# Design review: a minibinder against a thioredoxin-dependent peroxiredoxin

The target is a thioredoxin-dependent peroxiredoxin from Pseudomonadota, an enzyme that reduces peroxides. Its site combines a largely polar patch of loops and helices with a stretch of strand and loop where hydrophobic side chains lie among lysines.

Target sequence: MNETMLKIEDKIMQHPVHLTHGATASLSQLVDDYLCVFFYPRANTPGCSQESQDFSSHYEDFKALNCEVVGVSADSLKKQQNFKEKFDMPFELVADTEETLCRAFDVIKEKNMYGKKFMGIERSTFIINQKGDVMLSWRKVKVKDHAEDVLEQVKQLTDES

Starting design, a 92-residue minibinder: SAEAEEAYLRERARFIVEVAQELLKAVENGAPGTDENYEELLHIFLSWEDAYERFRRENPGIPAPPEIVRNRREAQRLMREIKRKLAERRAQ

Predicted starting complex, target first:
Amino acid sequence: MNETMLKIEDKIMQHPVHLTHGATASLSQLVDDYLCVFFYPRANTPGCSQESQDFSSHYEDFKALNCEVVGVSADSLKKQQNFKEKFDMPFELVADTEETLCRAFDVIKEKNMYGKKFMGIERSTFIINQKGDVMLSWRKVKVKDHAEDVLEQVKQLTDES
Amino acid sequence: SAEAEEAYLRERARFIVEVAQELLKAVENGAPGTDENYEELLHIFLSWEDAYERFRRENPGIPAPPEIVRNRREAQRLMREIKRKLAERRAQ
């Protein structure tokens, strides 16, 4: 069974990542009760911009559930900073230029367009806790209504705990 | 190596032009899913441009490879045309 990721390794949870405010931190330092990690293929493209704005519009609701939000792509720190500033995002973005997080979350997939194959980040979202347990996951994400669905599932998760 | 990276960038630029050519045909034929494919092509092209610009910075003594320059230009032309045609379809 390869469709379920149960736990993020401790070494990944402790791995320093570059945040858009200029410092490094680990995922374990970012997680409140939960951390919502959403992966997007490329900063400042239409779908990625809409997804980021959707998460921004729900950010206070996520925080009310003790769930931090972070966006991840392989774009450079400068491109992530410009992206965050352009859309006035209230959460951090990660410049995963070495693809360490992308590989750990298994979001780099083979894609096919007109018979031509290439590797790229598959739009995905994960809810993890302090221990690195993957509480919820979405793969092959379509942007429409996604952030709202994630928020609703986090609400259910917090109601059951 | 610089030689291996240049070969990769050259082959990737050809790939991008080929995909763009197929996407343009699909748009002209009214095929579904072409907006999504354009966004994917845009992701690929911009990532390629980042890699090419890094190669140029790291190898200032190597002249711009002519095939890469031609294919970058052709990819840009095709993508502008695709974007224009997608916009025309939305207006109809």

Binder helix 1 lies along target Met113, Tyr114, Lys116 and Phe118. Helix 2 shares that surface and extends to target Pro41, Arg42, Thr45 and Pro46. All structures and binding outcomes here come from computational prediction of the complex, and none is measured. Each step mutates the current lead, the best design so far, and is compared with it.

## Step 1: E3A

The predicted effect of E3A on binding is neutral. Binder position 3, in helix 1, makes no lasting contact with the target as either glutamate or alanine. The starting design remains the current lead.

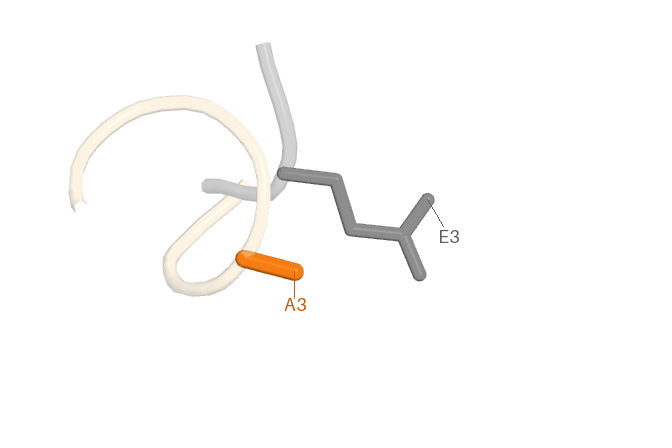
E3A, with no target residue near enough to draw; close-ups show the old side chain in gray, the new in orange and target residues in blue. Here and below, any dashes link polar atoms that lie close in one sampled model; some don't hold up in repeat predictions, and the text doesn't count them.

## Step 2: E39F+L41F+H43R+D50E

In the E39F+L41F+H43R+D50E variant, the binder's modelled hold on the target is far weaker. In the lead's helix 2, Glu39 hydrogen-bonds to the backbone of target Gly47, Leu41 grazes target Met113, His43 hydrogen-bonds to target Thr45, and Asp50 forms salt bridges with target Arg42 and Lys79. The variant cannot be placed reliably, so disruption of these polar pairings is only a plausible explanation. It is dropped.

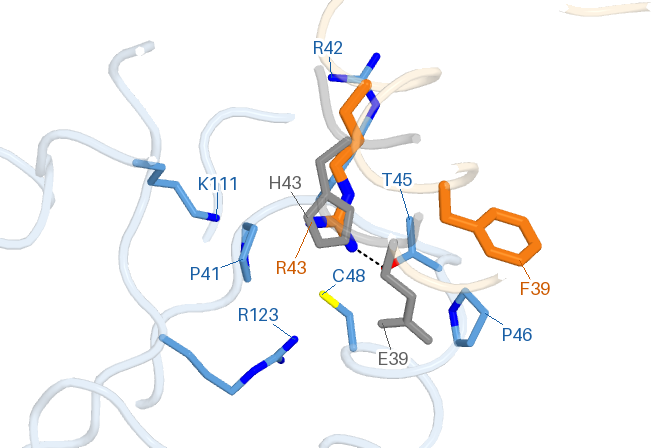
H43R and E39F, with target Pro41, Arg42, Thr45 and Pro46 among the residues drawn.

## Step 3: P65D

The binder with P65D is predicted to bind more avidly than the current lead. Neither residue at this binder loop position engages the target. Elsewhere, binder Arg12 gains a hydrogen bond to the backbone of target Lys117 and, along with binder Ile16, settles against target Phe118. Binder Ala26 and Asn37 lose their interactions with target Tyr114, and binder Glu40 leaves Phe118. Replacing the rigid proline may let the helices reseat. P65D is carried forward.

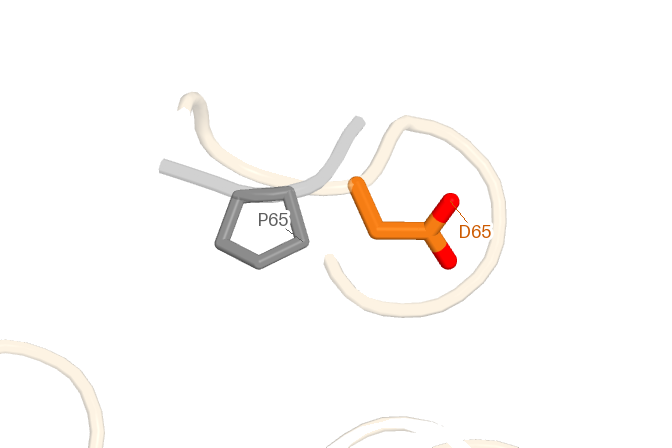
P65D, with no target residue close enough to show.

## Step 4: F15W

If F15W is tested, it is expected to come out far behind the current lead. In helix 1, tryptophan keeps phenylalanine's contacts with target Lys116 and Phe118 and adds Lys117. However, the contacts gained by binder Arg12 and Ile16 vanish, and those lost with P65D return. The larger ring may push the helix back toward its earlier seating. Phe15 stays.

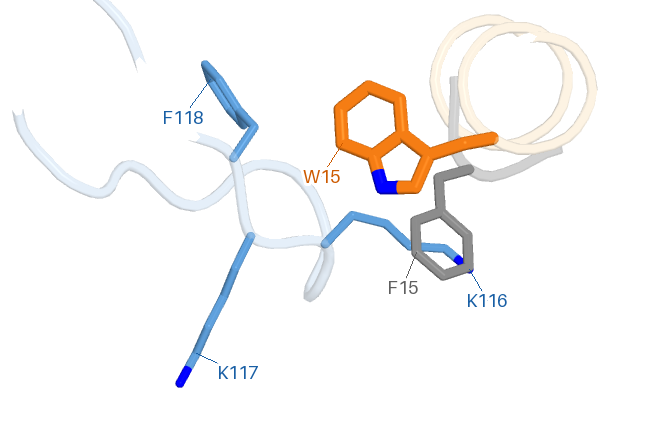
F15W beside target Lys116, Lys117 and Phe118.

## Step 5: S47T

All told, the S47T variant is predicted to bind about as well as the current lead. Serine and threonine at this helix 2 position both merely brush target Arg42, so the added methyl group seems to have little to act on. The lead is unchanged.

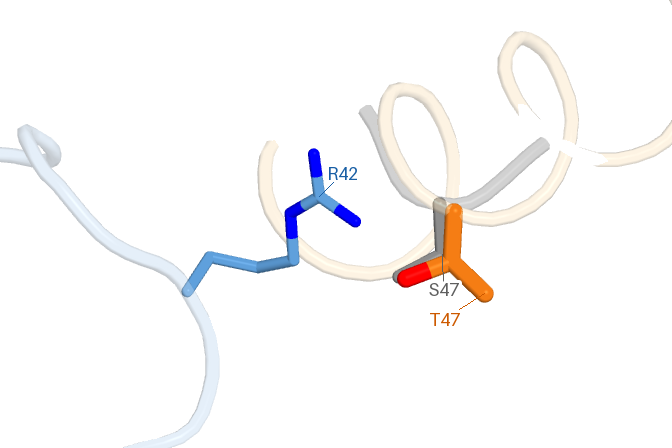
S47T beside target Arg42.

## Step 6: L23Q

The computed effect of L23Q on binding is strongly negative. Both side chains reach from helix 1 to target Tyr114, but a polar amide probably suits that aromatic ring less well. Binder Ala26 and Asn37 regain Tyr114, while binder Arg12 loses its hydrogen bond and Ile16 leaves target Phe118, much as with F15W. Leu23 stays.

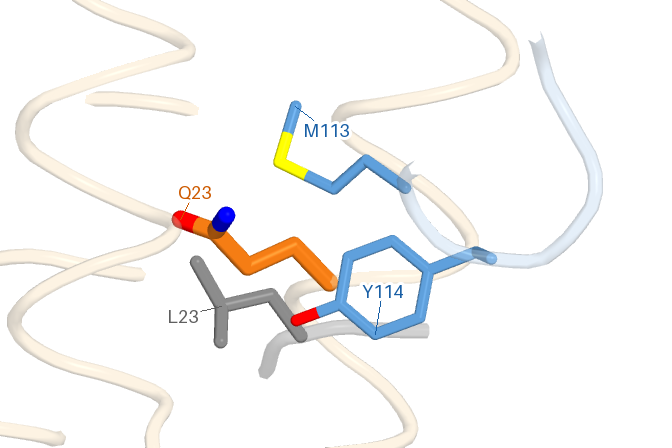
L23Q with target Met113 and Tyr114.

## Step 7: A26M+E39N+L41D+I44W

In the A26M+E39N+L41D+I44W variant, the predicted hold on the target is much weaker. In the lead, Ile44 rests against target Met113 and Phe118, Glu39 meets target Pro46 and Gly47, and Ala26 and Leu41 skim target Tyr114 and Met113, respectively. Extra bulk and charge beside the hydrophobic patch could both hurt, but the variant's placement is too uncertain to tell. It is set aside.

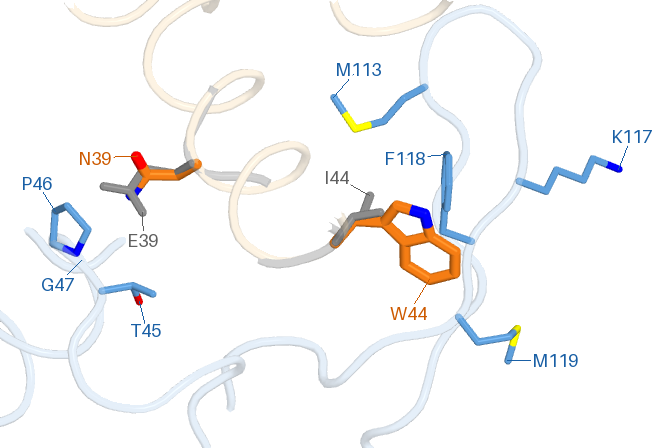
I44W and E39N laid onto the earlier design's pose, near target Pro46, Gly47, Met113 and Phe118.

## Step 8: R12L+V19P+L42D+H43Y

The binder with R12L+V19P+L42D+H43Y is expected to bind far less avidly than the current lead. Binder Leu12 keeps target Phe118 but cannot supply arginine's hydrogen bond. Binder Pro19 retains valine's contacts, though proline tends to distort helices. In helix 2, Asp42 loses target Thr45, Tyr43 trades the Thr45 hydrogen bond for one to the backbone of target Ile121, and Glu39 leaves target Pro46. No single mutation can be blamed, and none is kept.

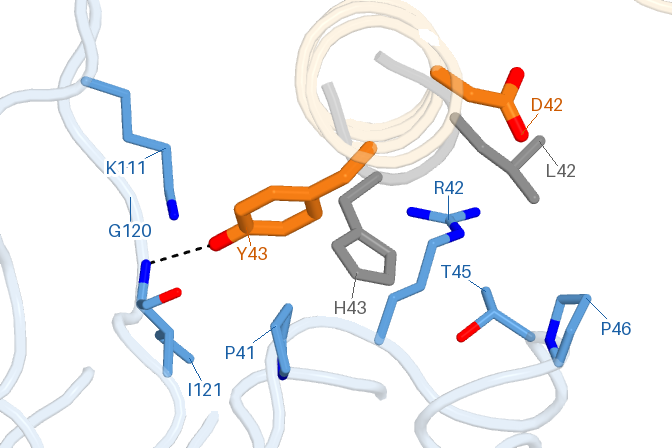
H43Y and L42D, with target residues including Arg42, Thr45, Lys111 and Ile121.

## Step 9: F15L

If F15L is tested, it is predicted to come out ahead of the current lead. Leucine touches target Lys116 and Phe118 just as phenylalanine does, so the contacts alone do not explain the gain. Taken with F15W, the result suggests that a smaller hydrophobic side chain fits this spot more comfortably. F15L joins P65D in the lead.

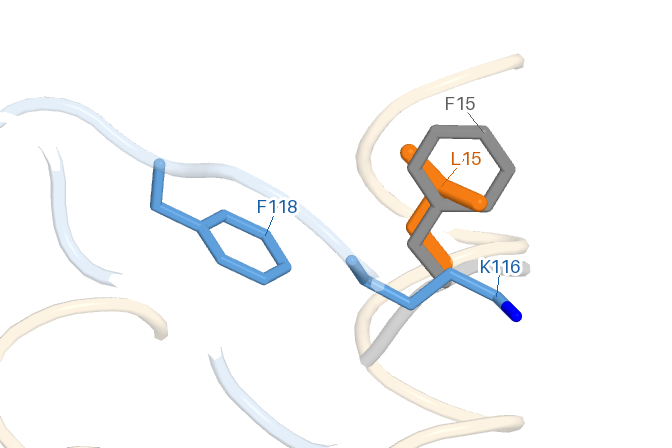
F15L with target Lys116 and Phe118.

## Step 10: L42N

All told, the L42N variant is modelled as binding more weakly. Leu42, in binder helix 2, leans on target Thr45, whereas asparagine hardly reaches it. Binder Asn37 gains a hydrogen bond to target Tyr114 and binder Leu41 closes on target Met113, but these apparently do not repay the lost nonpolar contact. Leu42 stays.

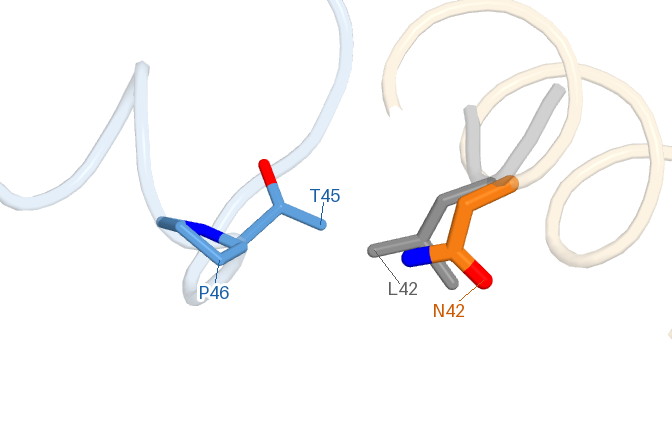
L42N near target Thr45 and Pro46.

## Step 11: E22Q+E40D+L41K+I44R

The predicted effect of E22Q+E40D+L41K+I44R on binding is sharply negative. In the lead, Glu22 lies against target Tyr114 and Glu40 forms a salt bridge with target Lys111. Aspartate shortens that reach, while binder Lys41 and Arg44 would bring positive charge toward target Met113, Phe118 and the neighboring lysines. No dependable model of the complex emerges to confirm either explanation. The lead stands.

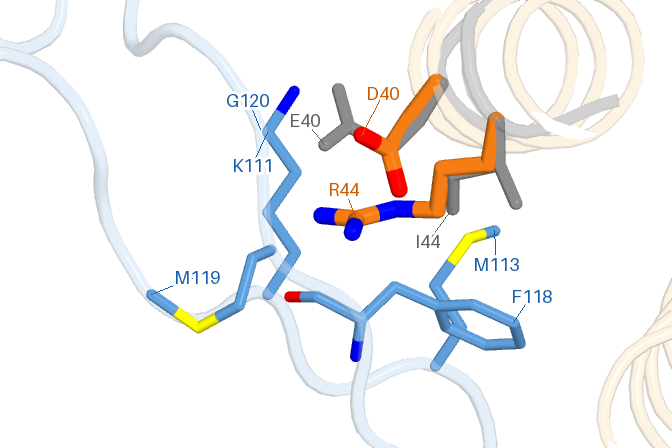
I44R and E40D laid onto the earlier design's pose, near target Lys111, Met113 and Phe118.

## Step 12: E3A+R12Q+N37E+R56Q

In the E3A+R12Q+N37E+R56Q variant, the binder's computed hold on the target is stronger. In helix 2, Glu37 keeps asparagine's contact with target Met113 and also lies against target Tyr114, hydrogen-bonding to it. Binder Gln12 stays on target Phe118 but gives up the bond to Lys117. Binder Leu41 gains Met113, while binder Leu23 eases away from Tyr114.

Binder positions 3 and 56 remain outside the interface. Glutamate's longer reach is a plausible source of the gain, although no variant isolates it. All four mutations are carried forward.

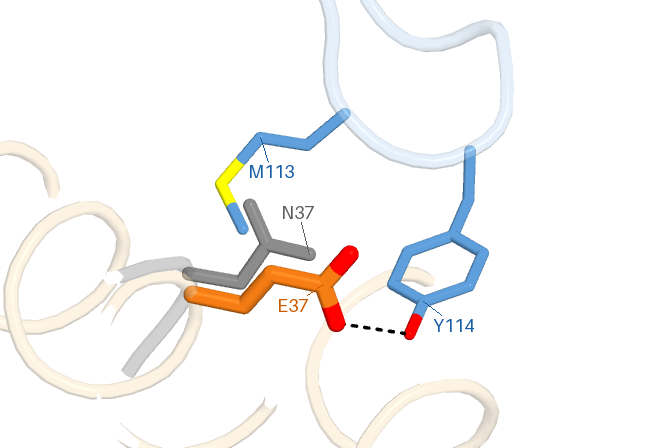
N37E with target Met113 and Tyr114.

## Step 13: E18Y

The binder with E18Y is expected to bind about as avidly as the current lead. Tyrosine at this helix 1 position loses glutamate's salt bridge to target Lys116 but still lies along the lysine. Contact with the ring may offset the missing charge pair. Glu18 is retained.

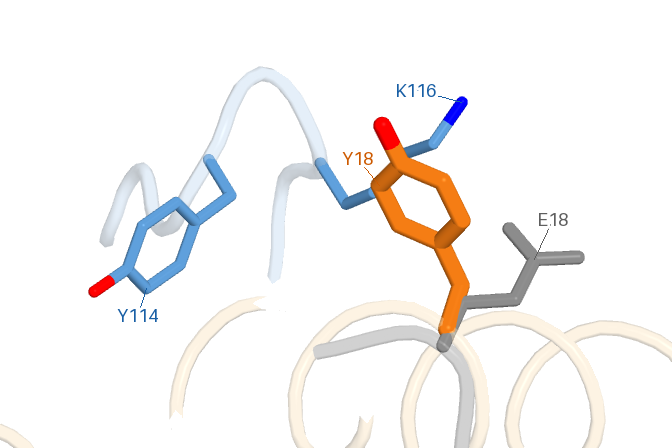
E18Y with target Tyr114 and Lys116.

## Step 14: E22D+L23R+L41Y+L42D

If E22D+L23R+L41Y+L42D is tested, it is predicted to fall well behind the current lead. Binder Asp22 and Tyr41 keep their predecessors' contacts with target Tyr114 and Met113, respectively, and binder Arg23 meets Tyr114 more fully than leucine does. Yet binder Glu37 loses both target residues, possibly displaced by the arginine, and binder Asp42 again loses target Thr45. Either change could contribute to the large drop. The variant is discarded.

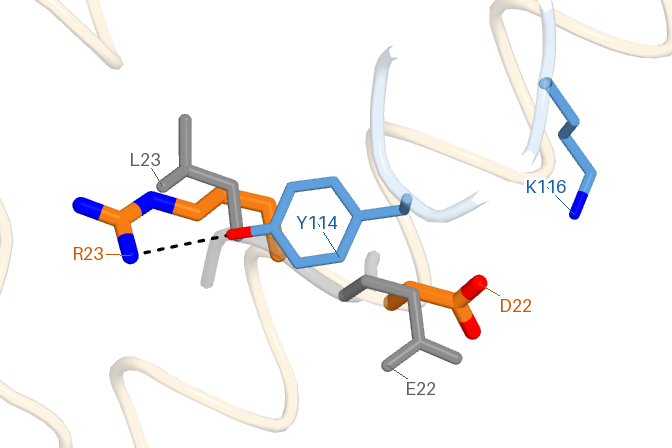
E22D and L23R with target Tyr114 and Lys116.

## Step 15: E22L+A26V+L41I+H43I

All told, the E22L+A26V+L41I+H43I variant is predicted to bind more weakly. Binder positions 22, 26 and 41 keep their partners. Binder Ile43 still meets target Pro41, Arg42 and Thr45, but lacks histidine's hydrogen bond. Binder Glu37 loosens against target Met113 and Tyr114, and binder Leu42 leaves Thr45. A new hydrogen bond from the backbone of binder Leu46 to target Arg42 seems insufficient compensation. The lead is unchanged.

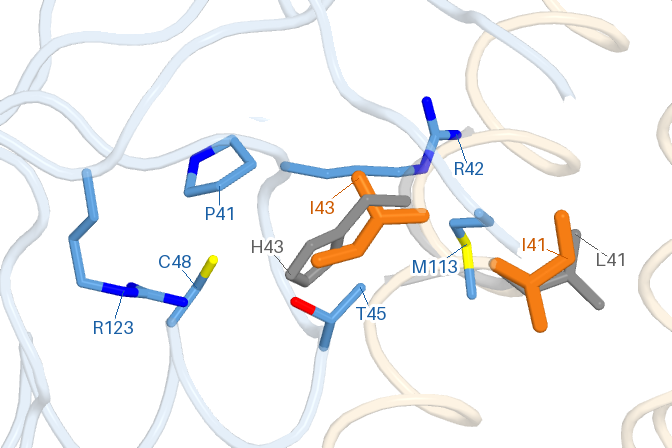
H43I and L41I, with target residues including Pro41, Arg42, Thr45 and Met113.

## The final design: E3A+R12Q+F15L+N37E+R56Q+P65D

The best design overall comes from step 12 and is predicted to bind far better than the start, with a confidently modelled interface.

Final sequence: SAAAEEAYLREQARLIVEVAQELLKAVENGAPGTDEEYEELLHIFLSWEDAYERFQRENPGIPADPEIVRNRREAQRLMREIKRKLAERRAQ

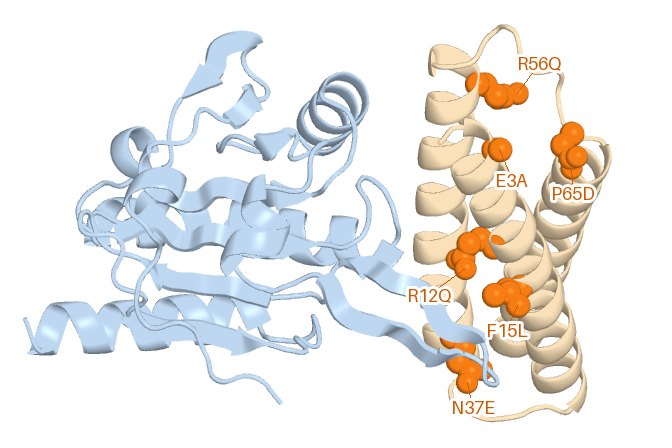
The final complex, with the target in pale blue, the binder in pale orange and side chains that differ from the start as orange spheres.

## What this target wants from a binder

Around target Met113, Tyr114 and Phe118, the predictions favor moderately sized aliphatic side chains, supplied by binder Leu15, Ile16, Val19, Leu23, Leu41 and Ile44. Position 15 gives the clearest evidence, with leucine ahead of phenylalanine and tryptophan far behind. Binder glutamates border this patch: Glu37 bonds to target Tyr114, Glu40 pairs with target Lys111, and Glu18, which tyrosine can replace, pairs with target Lys116.

Around target Thr45, the favored arrangement has a nonpolar binder Leu42 and a hydrogen-bonding His43. Binder Glu39 reaches the backbone of target Gly47, and binder Asp50 meets target Arg42 and Lys79. Away from the interface, aspartate is preferred to proline at binder position 65.

The predictions argue against added bulk at binder position 15 and polar replacements at 23 or 42. More tentatively, since these mutations appear only in combinations, they disfavor charge at 41 or 44, proline at 19, and replacing Glu39 or His43.